Our target is a short chain from a Bacteroidota bacterium, listed as fructose-6-phosphate aldolase and possibly just one domain of it.

Target sequence: MYILKTKGTAKIPDYIQIRDDNFVLVNHFKANVSKQTLEKFNYIKNVNEFTEMMNNLEYGVLKKIE

The binder is an antibody Fv, numbered sequentially along VH and VL.

Starting design: VH: QVQLQESGPGLVKPSETLSLTCTVSGGSVSSRYTYWGWIRQPPGKGLEWIGSILSSGSTYYNPSLKSRVTISVDTSKNQFSLKMNSMTAADTAVYYCARQTLQQKTSGTLVMNLALHYWGQGTLVTVSS VL: QSALTQPPSVSGAPGQRVAISCTGSSALIGDIFYIHWYQQLPRTAPKLLIYGNNKRPSGVPDRFSGSQSGTSASLVITGLQPEDEADYFCQSYLLLSDQWVFGTGTKVTVL

Modelled complex:
């Protein structure tokens, strides 16, 4: 799986993309998503660590997630 | 060095189907991090992306063309192909195949830039009755 | 209409500097993208000239340079040569829609 952050505007939030190992888009959600919503994703082992990673992501870069 | 060569008919009748093949040499159509694309250019005009395919079979199409375009890969022949239905005079163009790669930034990190750094020579397809 | 707009033509004398703009439409707001540039000599296939906004492939002279800010980009040719007379296209990948888009193209004329 890969994660990528897109840059928002004043009216459009930053988005997170989740892509599979073939770079096919699996999920797309706002970067300000709630921790309760993140807990529903089976590929997230620790929601607090995942949130910190999302906040520190460089825009436009695919990062592998385990 | 990777080389790309288009093959197929130069003349297609209106309403018929165009079939083009791109033969890859010096590399594999199954190469990781790689998209294989089709682009066309009407005479004297700009470039239009038609669609792209990953070696896994995942396809991406220009929405304006999607209803009549199919792109496929044949790994046994090291080729990928374009099929375009219902051709009209507006589809007269030079058709290019091209290779697109993701660039690795660091271990586990890729740059999503998808530049077209290998192009075929192009083949003119004329749609004429 | 293309999502990436370029001037139809620019010109310069040998040795001069020319610049080509590539301007993204408002539909590109909210995406992160890289701009690539292609040179197309008459009756030939396009050739990658600049990738990832500002990087040159091996064999491209350093008189070609690129820059990017927001949804806009620029290709600069310094020390203009007669062989630089060609069509130039910018290109980007749209992250939200998984589409490749080309700019409208610019003809460079060497006077």
């Amino acid at each position: 799986m890969y994660i990528l952050k897109t840059k928002g505007t004043a009216k459009i939030p930053d988005y997170i993309q989740i892509r599979d190992d073939n770079f096919v888009l699996v999920n797309h959600f706002k970067a300000n998503v709630s921790k309760q919503t993140l807990e529903k994703f089976n590929y997230i082992k620790n929601v607090n660590e995942f949130t910190e990673m999302m906040n520190n992501l460089e825009y436009g870069v695919l990062k592998k997630i385990e | 060095q990777v080389q790309l060569q288009e093959s197929g008919p130069g003349l297609v009748k209106p309403s018929e189907t165009l079939s083009l093949t791109c033969t890859v040499s010096g590399g594999s159509v199954s190469s990781r991090y790689t998209y294989w694309g089709w682009i066309r250019q009407p005479p004297g005009k700009g470039l239009e992306w038609i669609g792209s395919i990953l070696s896994s079979g995942s396809t991406y199409y220009n929405p304006s063309l999607k209803s009549r375009v199919t792109i496929s890969v044949d790994t046994s022949k090291n080729q990928f192909s374009l099929k375009m239905n219902s051709m009209t005079a507006a589809d007269t163009a030079v058709y290019y195949c091209a290779r697109q790669t993701l660039q690795q930034k660091t271990s586990g990190t890729l740059v999503m830039n998808l530049a077209l750094h290998y192009w075929g020579q192009g083949t003119l397809v004329t749609v004429s009755s | 209409q293309s999502a990436l707009t370029q001037p139809p033509s620019v010109s310069g004398a040998p040795g001069q500097r020319v610049a080509i703009s590539c301007t993204g439409s408002s539909a590109l707001i909210g995406d992160i993208f890289y701009i690539h540039w292609y040179q197309q000599l008459p009756r030939t296939a396009p050739k990658l000239l600049i990738y990832g906004n500002n990087k040159r492939p091996s064999g491209v002279p350093d008189r070609f340079s690129g820059s990017q800010s927001g949804t806009s980009a620029s290709l600069v040719i310094t020390g203009l040569q007669p062989e630089d007379e060609a069509d130039y296209f910018c290109q980007s990948y749209l992250l939200l829609s998984d589409q490749w888009v080309f700019g409208t193209g610019t003809k460079v004329t060497v006077l």

The site spans several target strands, carrying Tyr2, Leu4, Arg19 and Val61 through Lys64, and loops that include Asn22, Phe23 and Gly60. Every structure and binding effect we discuss is a model's prediction, and none is an experimental finding.

## Candidate 1

We begin with VH p.Leu102Thr + VL p.Ile29Val. Leu102, in CDR-H3, rests against target Phe23, and Ile29, in CDR-L1, against target Thr9. The candidate ranks lower than the starting design, which we keep. The model cannot place the binder reliably. Both side chains shrink, so lost hydrophobic contact is plausible, but we cannot say which edit matters.

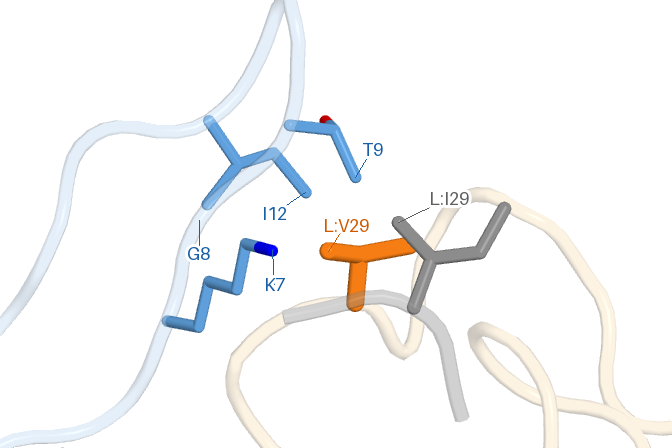
VL p.Ile29Val is shown near target Thr9 and Ile12, with the old side chain gray, the new one orange and target residues blue. Here and below, any dashes link polar atoms that lie close in one sampled model; only those that persist from model to model count as bonds in the text.

## Candidate 2

Next is VH p.Leu54Ile, in CDR-H2, where leucine touches target Asn22. Predicted affinity is essentially unchanged, and we keep leucine. Isoleucine makes the same contact, while VL Phe33 picks up target Thr6 and Lys7. Either isomer seems to fit beside Asn22.

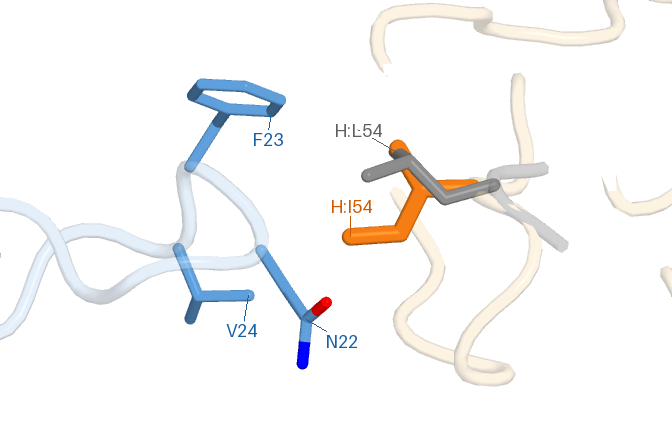
VH p.Leu54Ile is shown with target Asn22, Phe23 and Val24.

## Candidate 3

VH p.Met112Phe changes a CDR-H3 residue lying against target Leu4 and Leu62. This candidate is predicted to bind more tightly and becomes the best design so far.

Phenylalanine keeps both leucines, reaches target Arg19 and forms a backbone-to-backbone hydrogen bond with target Gly60. Elsewhere, VH Tyr35 meets target Phe23, and VH Ser56 and Tyr60 hydrogen-bond to target Asn22, although VH Leu110 loses target Tyr2. A broad, rigid ring probably fills this hydrophobic patch better than flexible methionine.

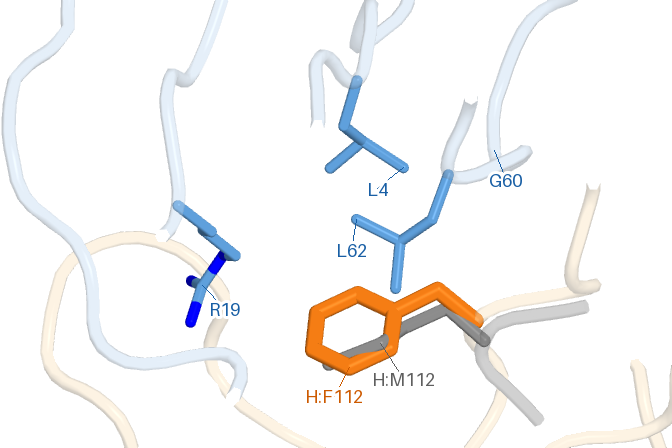
VH p.Met112Phe is shown with target Leu4, Arg19, Gly60 and Leu62.

## Candidate 4

Now take VH p.Tyr35Pro + VH p.Phe112Leu. Tyr35, in CDR-H1, contacts target Phe23, and Phe112 covers target Leu4, Arg19 and Leu62. Predicted affinity falls sharply, so neither edit stays. No trustworthy complex emerges. Two aromatic rings disappear, and proline may also distort the backbone; either change could be responsible.

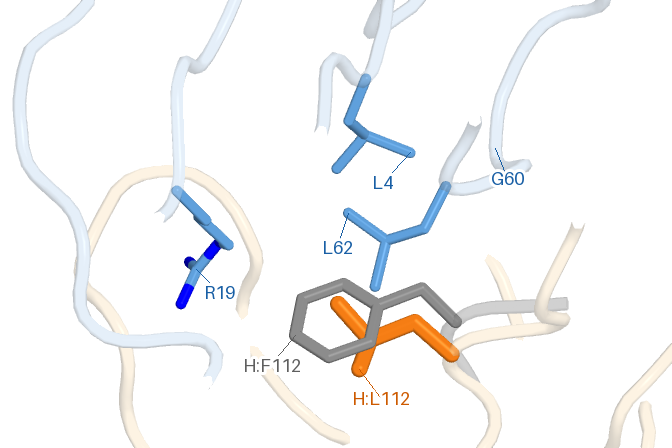
VH p.Phe112Leu is shown with target Leu4, Arg19, Gly60 and Leu62.

## Candidate 5

VH p.Tyr33Asp + VH p.Tyr35Ser replaces two CDR-H1 tyrosines that both touch target Phe23. The pair is computed to be unfavorable and is dropped. The binder's placement becomes uncertain. Small polar side chains are probably poor partners for a phenyl ring, though we cannot separate the two effects.

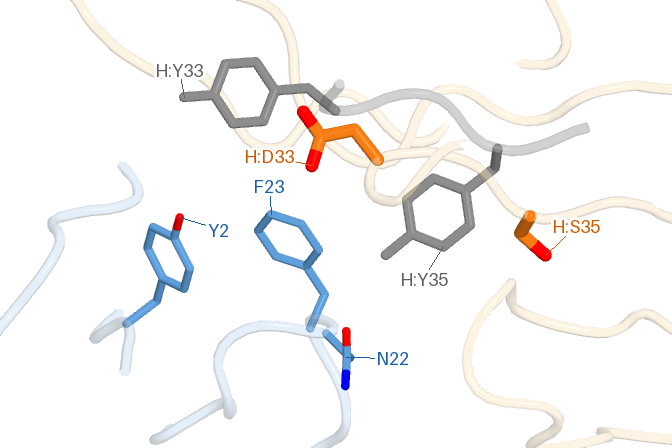
VH p.Tyr33Asp + VH p.Tyr35Ser is shown with target Tyr2, Asn22 and Phe23.

## Candidate 6

With VH p.Gln103Arg, we change a CDR-H3 residue that has no persistent contact with the target. The candidate ranks higher, and we carry it forward. Arginine makes no lasting contact either, although VH Leu110 regains target Tyr2. An indirect effect on the loop is possible, but the contacts do not really explain the gain.

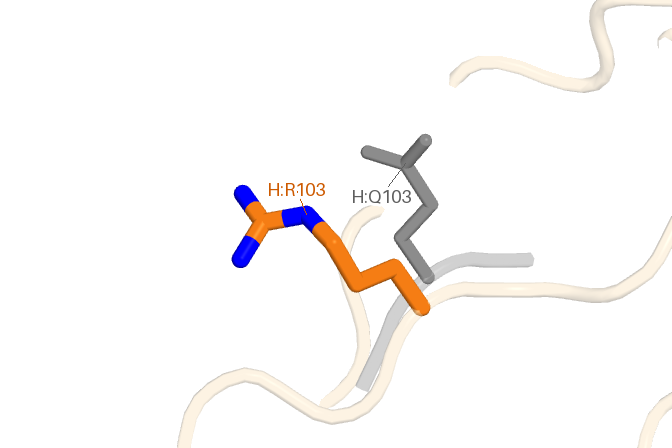
VH p.Gln103Arg is shown with no target residue close enough to draw.

## Candidate 7

In CDR-L1, VL p.Tyr34Phe removes the hydroxyl from a residue that lies against target Gly60 and hydrogen-bonds to its backbone. The rank hardly moves, and tyrosine stays. Phenylalanine preserves the ring contact without the hydrogen bond, suggesting that this bond contributes little overall.

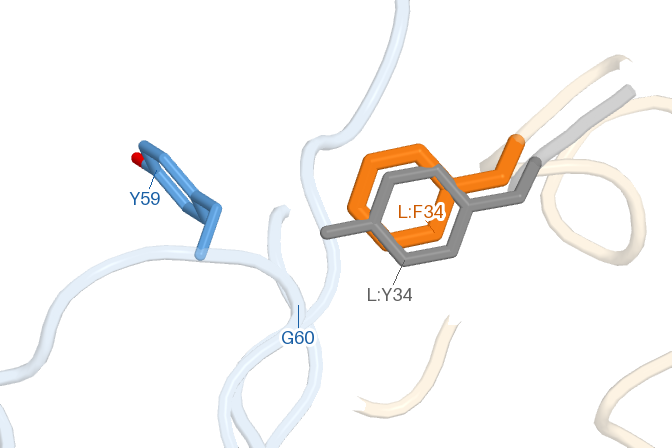
VL p.Tyr34Phe is shown with target Tyr59 and Gly60.

## Candidate 8

Consider VH p.Tyr33Ile + VL p.Tyr93Arg. Tyr33 sits against target Phe23, while Tyr93, in CDR-L3, only grazes target Arg19. This design is predicted to bind far more weakly and is set aside. The model finds no dependable arrangement. The new arginine might repel Arg19, or isoleucine might fit poorly against Phe23.

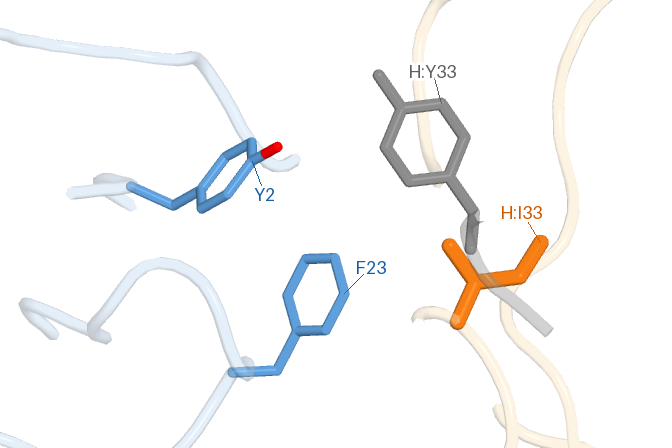
VH p.Tyr33Ile is shown with target Tyr2 and Phe23.

## Candidate 9

VL p.Leu96Ile alters a CDR-L3 residue resting against target His28. By the score it is greatly inferior, so leucine remains. The binding geometry is no longer well defined. Isoleucine has the same volume but branches closer to the backbone, so shape probably matters here. Notice that the same swap was neutral at VH position 54.

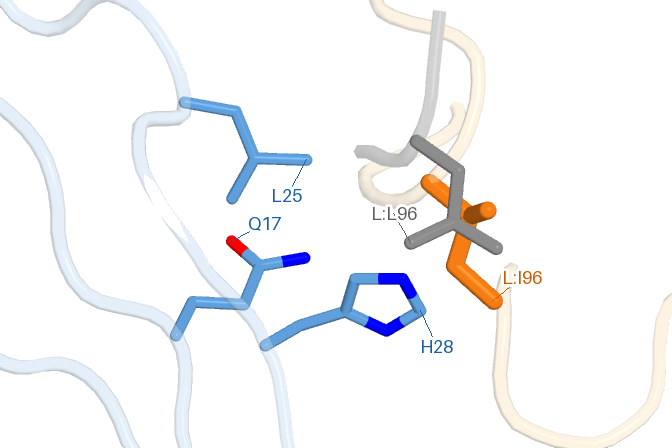
VL p.Leu96Ile is shown with target Gln17, Leu25 and His28.

## Candidate 10

VH p.Leu102Ala shortens one of the side chains touching target Phe23. The candidate ranks much lower, and we discard it. The model cannot settle on a complex. This single edit suggests that Phe23 needs leucine's hydrophobic reach, which also fits the earlier result involving threonine.

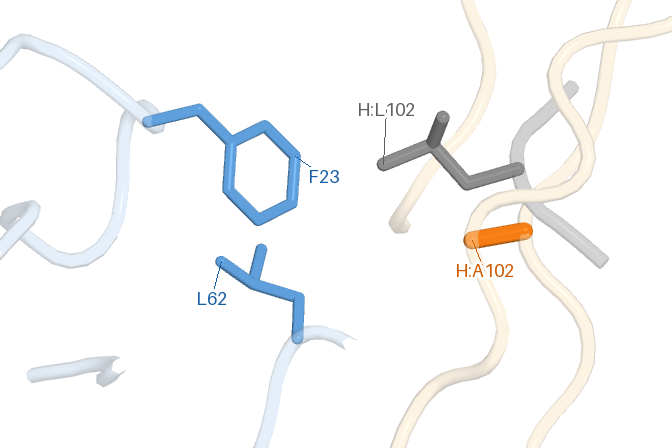
VH p.Leu102Ala is shown with target Phe23 and Leu62.

## Candidate 11

VH p.Phe112Tyr adds a hydroxyl to the ring lying over target Leu4, Arg19 and Leu62. Predicted affinity falls a long way, and phenylalanine is retained.

Tyrosine keeps the old contacts and adds a hydrogen bond to Arg19, while VH Leu110 gains contact with Leu62. However, VH Ser58 and Tyr60 lose their hydrogen bonds to target Asn22, and Tyr60 leaves target Val24. Accommodating the hydroxyl may shift the binder at CDR-H2's expense.

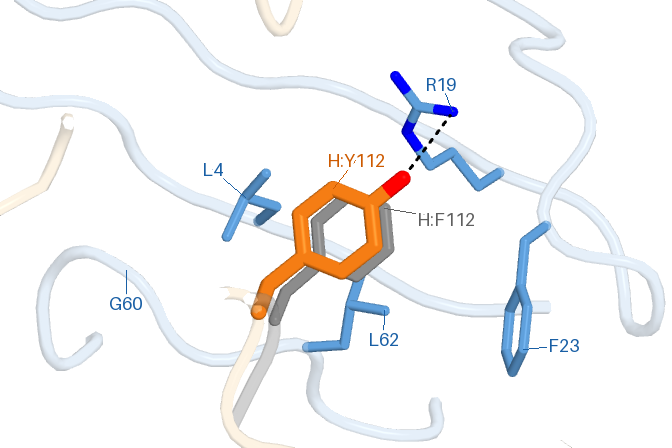
VH p.Phe112Tyr is shown with target Leu4, Arg19, Phe23, Gly60 and Leu62.

## Candidate 12

We turn to VH p.Tyr33Met + VH p.Thr109Tyr. Tyr33 contacts target Phe23, and Thr109, in CDR-H3, contacts target Val61. The combination is predicted to bind more weakly and goes no further.

Both contacts survive, Tyr109 also touches and hydrogen-bonds to target Lys63, and VH Leu110 gains target Leu62. But VH Tyr35 loses Phe23, and VH Ser58 and Tyr60 lose their bonds to target Asn22. Those losses may outweigh the gains, though we cannot assign them to either edit.

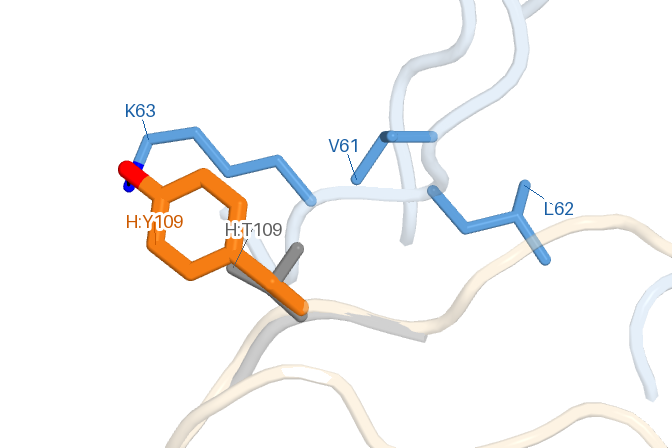
VH p.Thr109Tyr is shown with target Val61, Leu62 and Lys63.

## Candidate 13

VH p.Phe112Met restores the original residue where the ring meets target Leu4, Arg19 and Leu62. The reversal is computed to be strongly unfavorable, and we keep phenylalanine. No reliable placement is found, which again points to the ring's fit. Methionine did support a modelled complex before VH Arg103 arrived, and the contacts do not explain that difference.

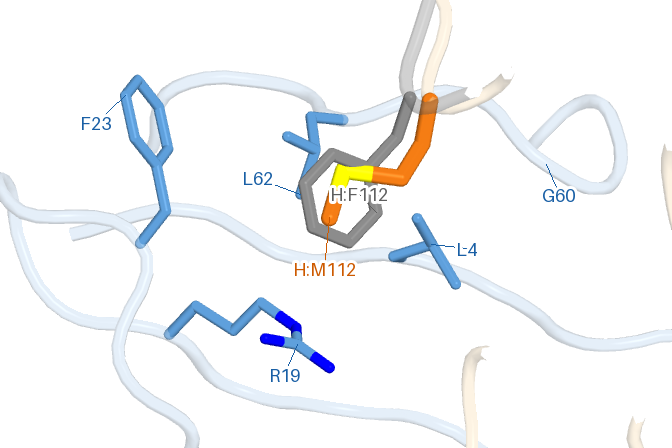
VH p.Phe112Met is shown with target Leu4, Arg19, Phe23, Gly60 and Leu62.

## Candidate 14

VH p.Leu110Asn changes a CDR-H3 residue whose side chain touches target Tyr2 and Phe23 and whose backbone hydrogen-bonds to that of target Leu62. It ranks far lower and is not kept. The model leaves the interface unresolved. Asparagine has roughly leucine's shape, but its polar amide probably suits these aromatic neighbors poorly.

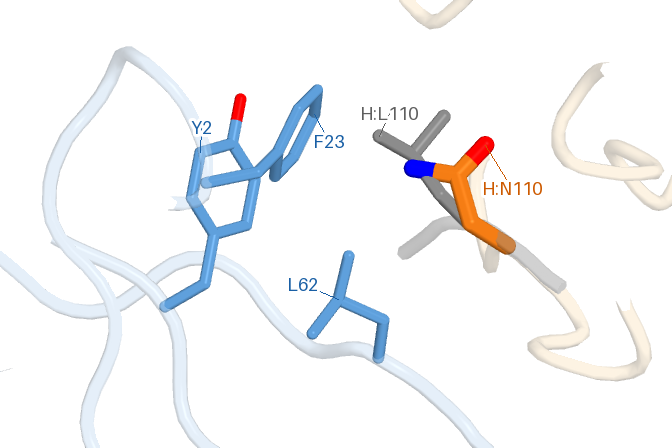
VH p.Leu110Asn is shown with target Tyr2, Phe23 and Leu62.

## Candidate 15

VH p.Leu110Val puts a shorter hydrophobic residue at that same spot beside target Tyr2 and Phe23. Binding is predicted to be much weaker, so Leu110 stays. Again the complex is uncertain. Taken with asparagine, this suggests the position needs both nonpolar character and leucine's length or shape.

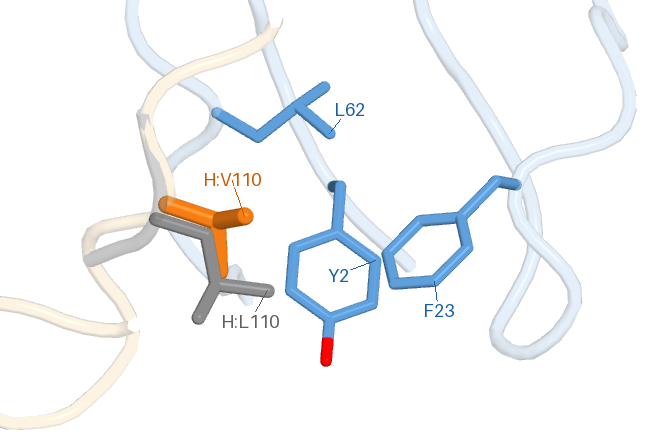
VH p.Leu110Val is shown with target Tyr2, Phe23 and Leu62.

## Candidate 16

VH p.Gly108Asp adds a side chain to a CDR-H3 residue whose backbone hydrogen-bonds to that of target Lys64. Predicted affinity rises, giving us a new best design so far.

Aspartate preserves the backbone bond and forms a salt bridge with target Lys63. VL Asp98 also gains a hydrogen bond to the backbone of target Leu25. The likely benefit is a complementary charge added without disturbing the backbone pairing.

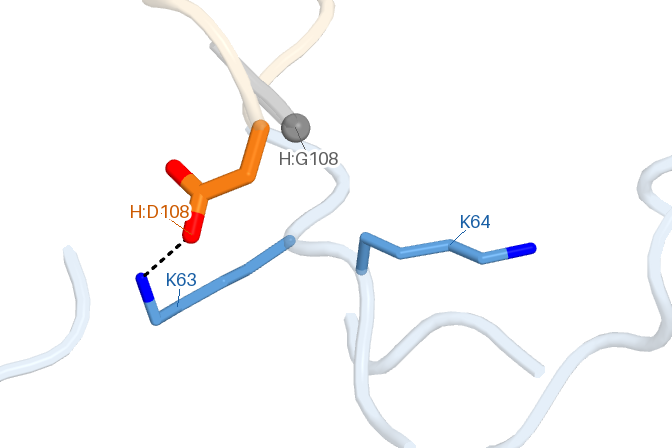
VH p.Gly108Asp is shown with target Lys63 and Lys64.

## Candidate 17

Here we combine VH p.Tyr60Phe + VL p.Phe33Glu. Tyr60, in CDR-H2, touches target Val24 and hydrogen-bonds to the backbone of target Asn22. Phe33, in CDR-L1, lies against target Thr6, Lys7 and Gly60. The candidate is superior by the score, and both edits are kept.

Phe60 retains Val24 but gives up the Asn22 bond, and VH Ser58 loses its bond to Asn22 too. Glu33 exchanges the ring's contacts for a hydrogen bond to the backbone of Lys7. An acid may suit this lysine-bearing loop, but neither edit can be credited alone.

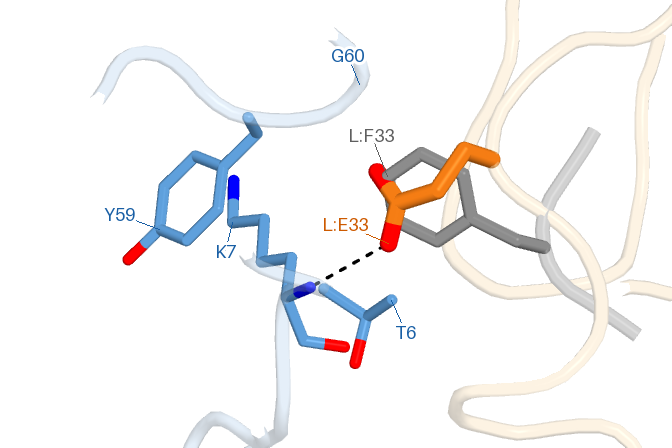
VL p.Phe33Glu is shown with target Thr6, Lys7, Tyr59 and Gly60.

## What the target wants

Candidate 17 is the best overall, ranking far above the start with a confidently modelled interface. It carries VH p.Tyr60Phe + VH p.Gln103Arg + VH p.Gly108Asp + VH p.Met112Phe + VL p.Phe33Glu.

Final design: VH: QVQLQESGPGLVKPSETLSLTCTVSGGSVSSRYTYWGWIRQPPGKGLEWIGSILSSGSTFYNPSLKSRVTISVDTSKNQFSLKMNSMTAADTAVYYCARQTLRQKTSDTLVFNLALHYWGQGTLVTVSS VL: QSALTQPPSVSGAPGQRVAISCTGSSALIGDIEYIHWYQQLPRTAPKLLIYGNNKRPSGVPDRFSGSQSGTSASLVITGLQPEDEADYFCQSYLLLSDQWVFGTGTKVTVL

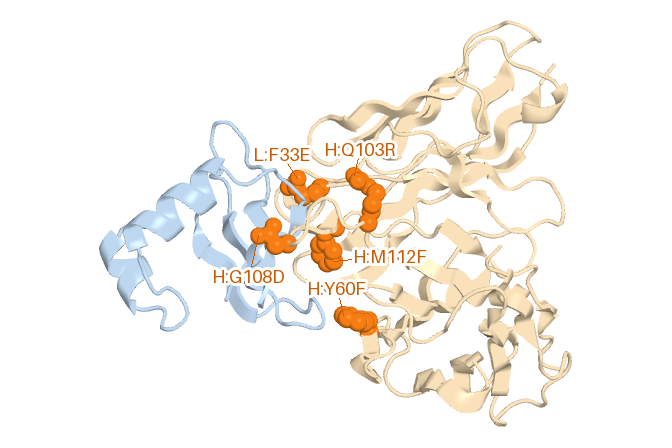
The final complex is shown with the target pale blue, the binder pale orange and the changed side chains as orange spheres.

The predictions favor a closely fitted hydrophobic center. That means phenylalanine at VH 112 over target Leu4, Arg19 and Leu62, leucines at VH 102 and 110 against target Phe23, and leucine at VL 96 against target His28. They also support keeping VH Tyr33 and Tyr35 beside Phe23, although these were changed only in pairs of edits.

Around that center, the favored design pairs its CDR-H3 backbone with target Gly60, Leu62 and Lys64, and matches charges: VH Asp108 with target Lys63, VH Lys105 with target Glu58, and VL Asp98 with target Arg19. Only the first of those pairs was tested. VH Arg103 is favored for unclear reasons, and VH Phe60 and VL Glu33 are favored as a pair.

Finally, the predictions argue against shrinking the central side chains, making them polar or moving the branch point at VL 96. Even an extra hydrogen bond is a poor trade when contacts elsewhere are lost with it.